The target was a DUF1033 family protein from Sporosarcina.

Target sequence: MYEVIYMKADYEPWWMFEGWEEMVRLRQSFEELEEAIAFANSIMDEMRGCFSKEKTRKEAFTAFWNPGESTYCDGCDDDMQLYHGVFMLHDKKPFCFVKEK

Starting minibinder sequence: GSKRTILMNLANEAYDVLYKAPPSPLVDKLYVDLIALAGLAYKQEGVELMKEIVERLKKTADEHGKESEEAAEKAEEFKAILDRIMKVLNQN

Here is the predicted structure of the unmutated complex.
């Protein structure tokens, strides 16, 4: 089973800190890899239309952001950059689907 | 910026060095420990545990650096970032 994840957090998706599941905004399951990749790529294309910055790590995790889109961190007394993360899971593990340039 | 922001930026720099390092089971071990360190930094908890993890990262990086000249170069880059992290952890 393949899952496509979109999450919004004040950290990049490749960290997957404890509790990351609470930051998930979209989680879609697929039995077929080709359908999952098509869905993930459609989300990635939409994100590229909305955000000016992008970084991919381990061919698995992509962060999208606009500098200055932030949330206040009361414990830090500071604003934290917001990241829109896209990645895929296969059997609950990160799956490499992003080709490096 | 805040101490958390500085530490997260340094953790991201260290992550980039590992991505460019020659593949090795030791690099996989470095990723695991770096993620643990970043988690503590993000939570702003466990300064002494963070220091222990930094020292363990240095030891593993030294072992990886013995595997090749390229690994040695990446290990030194990685340790330089760890020294900057330790400096931040020792502030106050």
């Amino acid at each position: 089973m393949y899952e496509v994840i979109y999450m919004k957090a004040d950290y990049e998706p490749w960290w997957m800190f404890e509790g990351w599941e609470e930051m998930v905004r979209l989680r879609q399951s697929f039995e077929e890899l080709e359908e999952a990749i098509a869905f993930a790529n459609s989300i990635m294309d939409e994100m590229r239309g909305c955000f000016s910055k992008e970084k991919t790590r381990k061919e698995a995790f992509t962060a999208f952001w606009n500098p200055g889109e932030s949330t206040y961190c009361d414990g830090c007394d500071d604003d934290m950059q917001l990241y829109h993360g896209v990645f895929m899971l296969h059997d609950k593990k990160p799956f490499c689907f992003v080709k490096e340039k | 910026g805040s101490k958390r922001t500085i530490l997260m930026n340094l953790a991201n720099e260290a992550y980039d060095v590992l991505y460019k390092a020659p593949p090795s089971p030791l690099v996989d071990k470095l990723y695991v420990d770096l993620i643990a360190l970043a988690g503590l930094a993000y939570k702003q908890e466990g300064v002494e545990l963070m220091k222990e993890i930094v020292e363990r990262l240095k030891k593993t990086a030294d072992e990886h650096g013995k595997e090749s000249e390229e690994a040695a170069e990446k290990a030194e880059e990685f340790k330089a970032i760890l020294d900057r992290i330790m400096k931040v952890l020792n502030q106050n």

All structures and effects on binding described here were computed from a model's assessment of the interface, and none was measured.

The first variant, Y42F, came out behind the starting design in the prediction. On the binder's second helix, Y42 lay against target D10, Y11 and F17 and hydrogen-bonded to D10. Phenylalanine kept the packing but lost the bond, suggesting that the hydroxyl mattered.

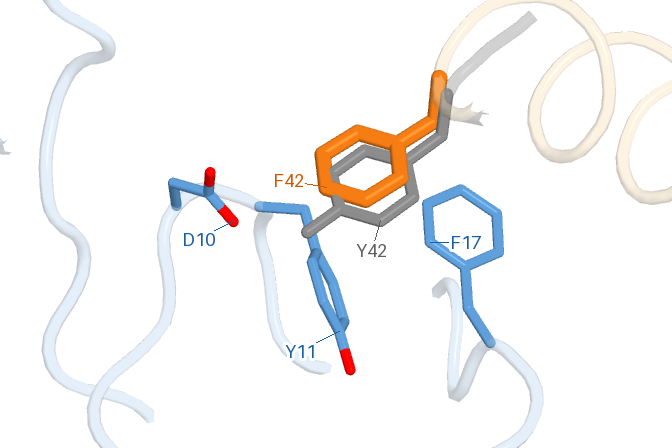
Y42F beside target D10, Y11 and F17, with the old side chain gray, the new one orange and target residues blue. Only one of the repeated predictions is pictured each time, with dashes for its possible hydrogen bonds; the text goes by what most predictions agree on, which may be fewer bonds.

Y15V, in the first helix, finished about level with the parent and was not kept. Tyrosine had touched target W14, W15, R57 and K58, whereas valine reached only W15 and R57. The contacts did not explain why this smaller footprint carried no clear cost.

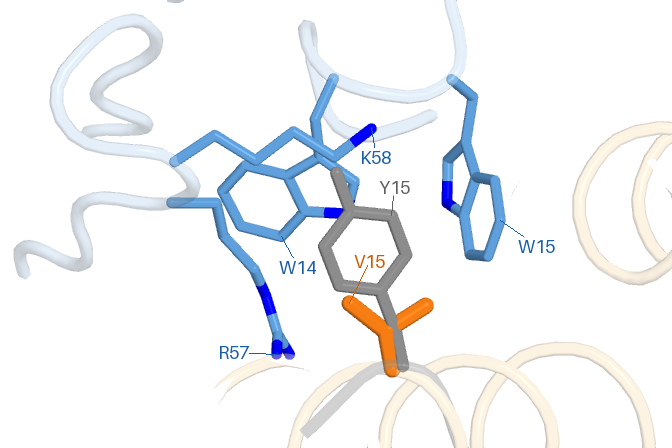
Y15V with target W14, W15, R57 and K58.

At the same position, Y15W came out ahead in the prediction and became the parent. Like tyrosine, tryptophan rested against target W14, W15, R57 and K58, and elsewhere binder Q44 gained contact with target C76. The larger ring may have better covered the target's aromatic rings and long basic side chains.

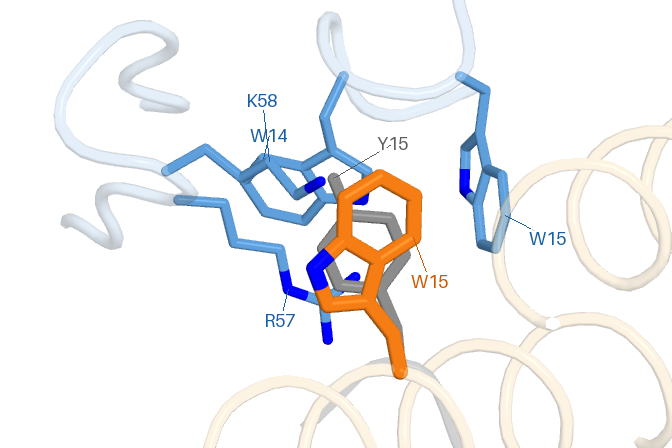
Y15W with target W14, W15, R57 and K58.

A38L, in the second helix, fell far behind the new parent. Alanine had sat against target W15 and F17, but with leucine the binder could not be placed reliably on the target. There was probably too little room for a larger side chain.

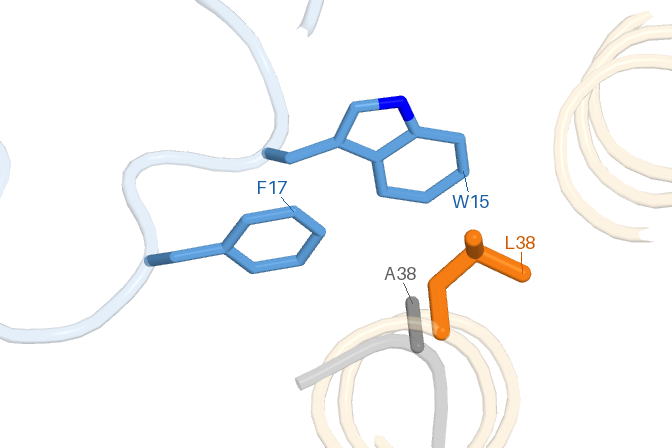
A38L near target W15 and F17.

The prediction put the loop change Q44W behind the parent. Glutamine had hydrogen-bonded to the backbone of target G75 and leaned on C76, while tryptophan found no lasting contact. A slender, flexible amide apparently suited this exposed backbone better than a bulky ring.

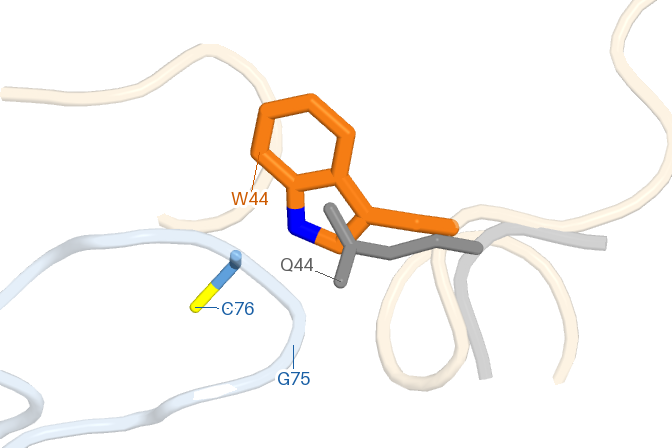
Q44W near target G75 and C76.

K29E reversed a charge on the second helix and came out roughly even, leaving the parent in place. Neither lysine nor glutamate engaged the target consistently, which probably explained the indifference.

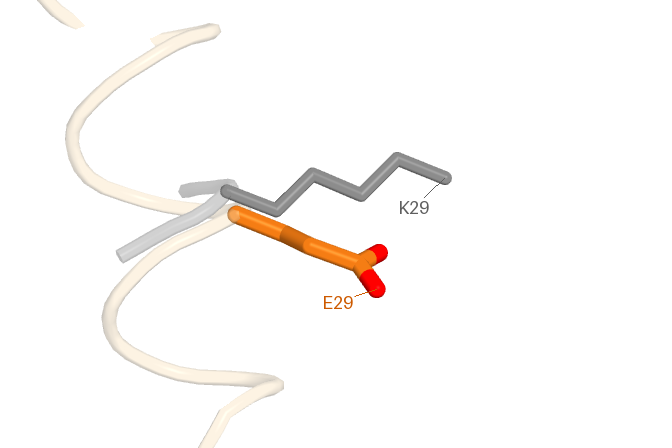
K29E, with no target residue near enough to be drawn.

With R4D, in the first helix, the design dropped far behind in the prediction. Arginine had formed a salt bridge with target D10 and lain along C76 and M80. Aspartate retained only M80, and binder S2 also lost packing and a hydrogen bond to target D78. A short, negative side chain was probably a poor match for this acidic region.

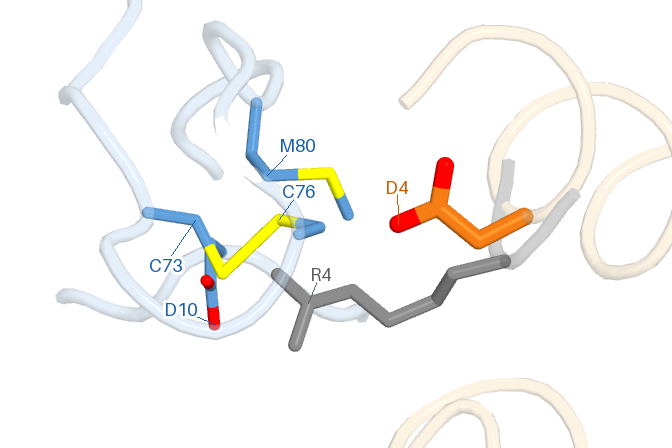
R4D among target D10, C73, C76 and M80.

S2K, in the binder's N-terminal loop, came out behind the parent. Serine had nestled against target D78, hydrogen-bonding through both backbone and side chain, whereas lysine only grazed it. Neither the added positive charge nor a new salt bridge between binder K43 and target E18 seemed to make up for that close fit.

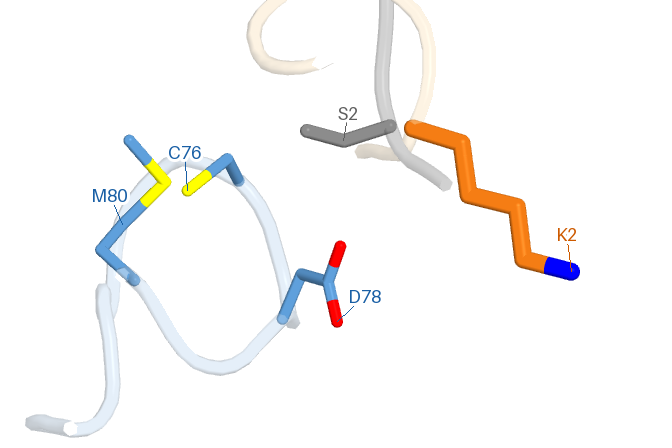
S2K near target C76, D78 and M80.

A38Y landed far behind in the prediction. The parent's alanine fitted against target W15 and F17, but the variant yielded no trustworthy arrangement of the complex, so its contacts could not be read. As with leucine, crowding was the likely cause.

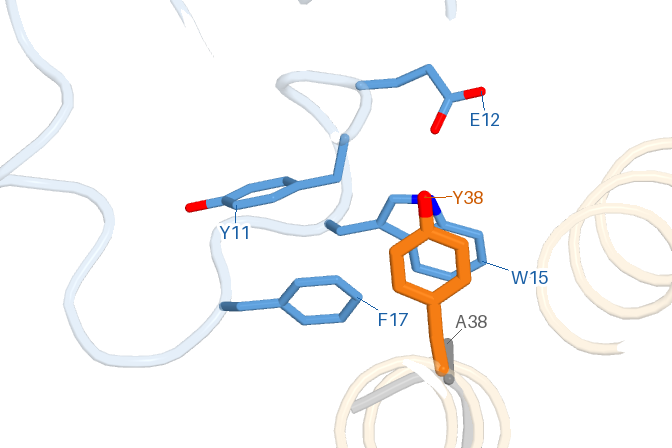
A38Y superimposed on the parent's pose, with target Y11, E12, W15 and F17.

The Y42H variant finished behind the parent. Histidine preserved a hydrogen bond to target D10 and contact with Y11 and F17, but no longer packed against D10. Together with Y42F, this suggested that the site favored both tyrosine's full-sized ring and its polar tip.

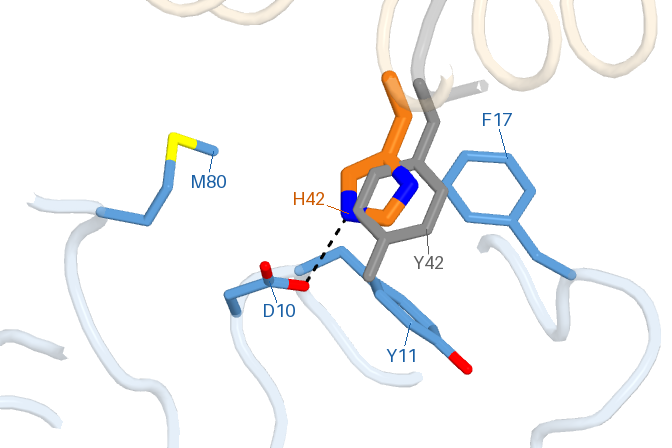
Y42H with target D10, Y11, F17 and M80.

D16S, in the first helix, came out behind in the prediction. Salt bridges from aspartate to target K55 and R57 gave way to a hydrogen bond from serine to R57. A neutral hydroxyl was apparently no substitute for negative charge at this basic patch.

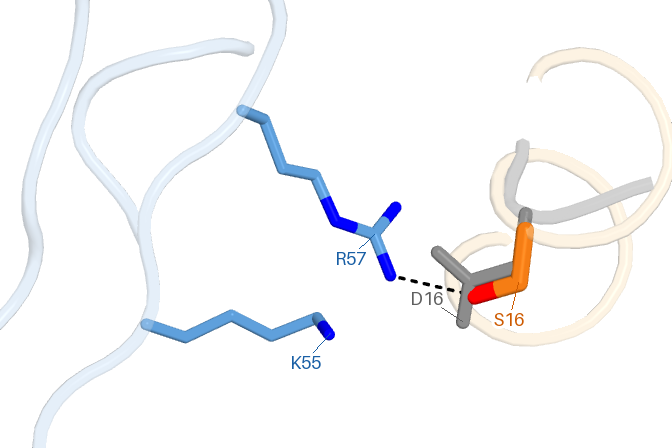
D16S facing target K55 and R57.

Y19E, about a turn further along that helix, moved ahead in the prediction and was carried forward. Tyrosine had hydrogen-bonded to target E100 in the starting design but had no stable partner in the parent. Glutamate formed a salt bridge with target R57, which seemed to outweigh the packing lost between binder N12 and target R57 and between binder Q44 and target C76.

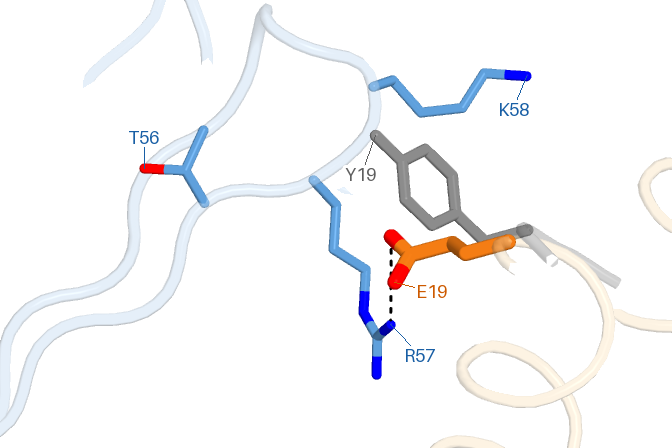
Y19E facing target T56, R57 and K58.

Against this parent, the first-helix change A11I came out behind. Both alanine and isoleucine touched target W15, so the contacts alone gave no explanation. The larger, branched side chain may have fitted less comfortably between the helix and that ring.

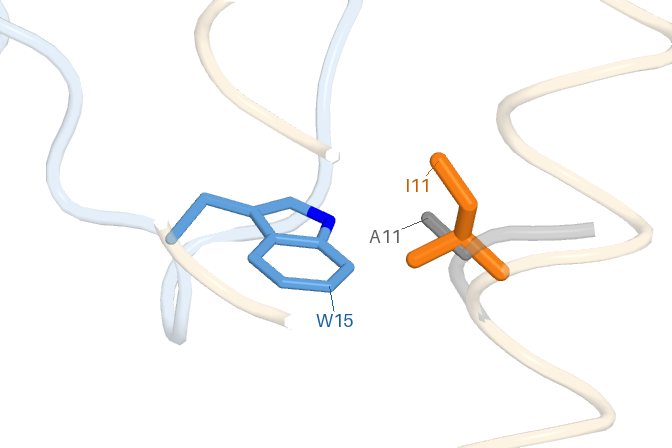
A11I beside target W15.

D16S was tried again, now alongside binder E19, and again fell behind in the prediction. Serine hydrogen-bonded to target R57, but the salt bridges from this position to K55 and R57 were gone. The nearby glutamate did not appear to make the aspartate redundant.

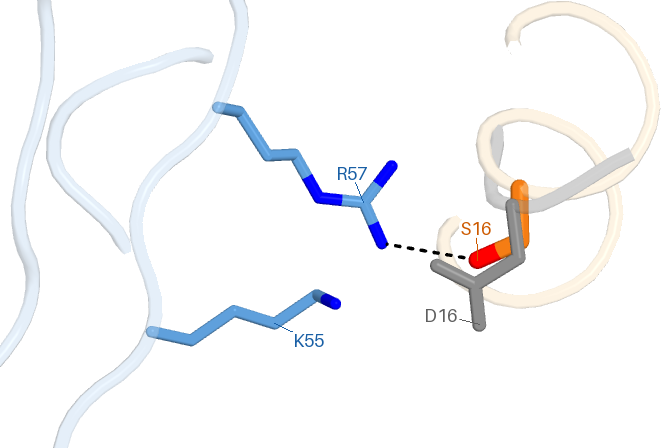
D16S with target K55 and R57.

Repeated on the updated parent, A38Y came out far behind. This time tyrosine could be placed, keeping alanine's contacts with target W15 and F17 and adding hydrogen bonds to E12 and W15. However, binder M8 lost its hold on target W15 and F17 and met M80 instead. The bulky ring seemed to gain its bonds at the expense of the surrounding hydrophobic fit.

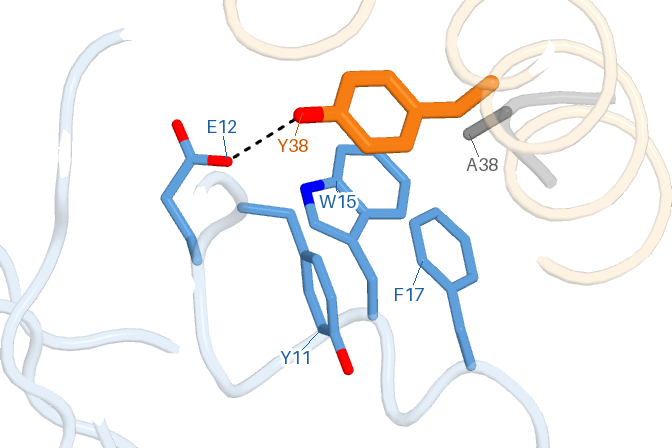
A38Y among target Y11, E12, W15 and F17.

The binder change W15F was about level in the prediction, and tryptophan was retained. Phenylalanine covered the same target residues, W14, W15, R57 and K58, while binder E19 gained packing against R57. Ring size alone therefore seemed an incomplete explanation for the earlier gain from Y15W.

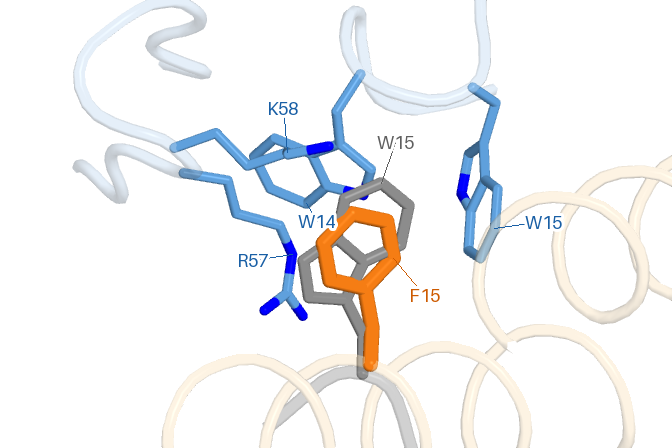
Binder W15F with target W14, W15, R57 and K58.

E19I left the design behind the parent. Glutamate's salt bridge to target R57 dwindled to a glancing contact from isoleucine, although binder N12 regained its packing on R57. This supported the inference that charge was what set glutamate apart from both tyrosine and isoleucine.

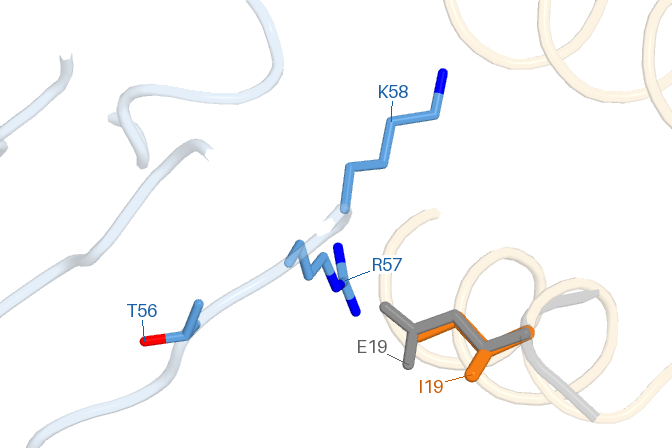
E19I facing target T56, R57 and K58.

G39E, in the second helix, came out neither clearly ahead nor behind and was not adopted. Glycine had only brushed target F17, whereas glutamate packed against it and hydrogen-bonded to the backbone of target E18. Binder Q44 also recovered contact with target C76. Repulsion between the new carboxylate and that of E18 may have cancelled these gains.

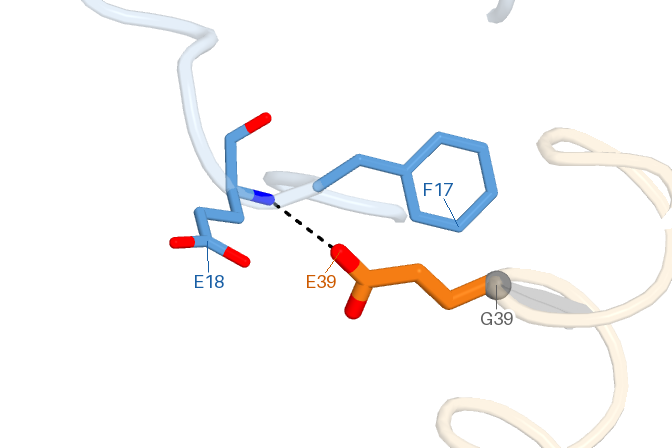
G39E beside target F17 and E18.

The best design overall carried Y15W and Y19E. It came out far ahead of the starting design in the prediction, with a confidently modelled interface.

Final sequence: GSKRTILMNLANEAWDVLEKAPPSPLVDKLYVDLIALAGLAYKQEGVELMKEIVERLKKTADEHGKESEEAAEKAEEFKAILDRIMKVLNQN

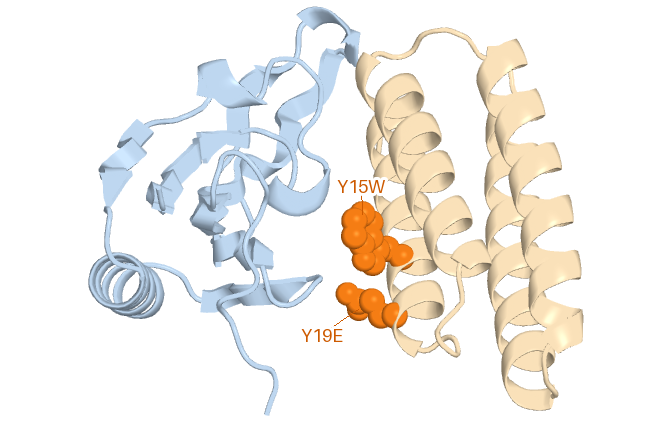
The final complex, with the target pale blue, the binder pale orange and the side chains from Y15W and Y19E as orange spheres.

Taken together, the predictions favored a binder that fitted closely around target W15 and F17 and complemented the charges nearby. Binder M8, A11, L34, I35 and A38 supplied the hydrophobic surface, with alanine preferred over the larger residues tried at 11 and especially at 38. Binder N12, which was never varied, hydrogen-bonded to target E12, W14 and R57. At binder position 15, tryptophan was favored over tyrosine, and phenylalanine did about as well as tryptophan.

The target's basic K55 and R57 were best met by acidic side chains at binder positions 16 and 19, and its acidic D10 by arginine at 4 and tyrosine at 42. In the binder's loops, the predictions favored serine at 2 and glutamine at 44, which hydrogen-bonded to target D78 and G75, respectively. They disfavored adding bulk at the alanines facing target W15, removing or reversing paired charges, and replacing well-fitted polar residues with larger ones.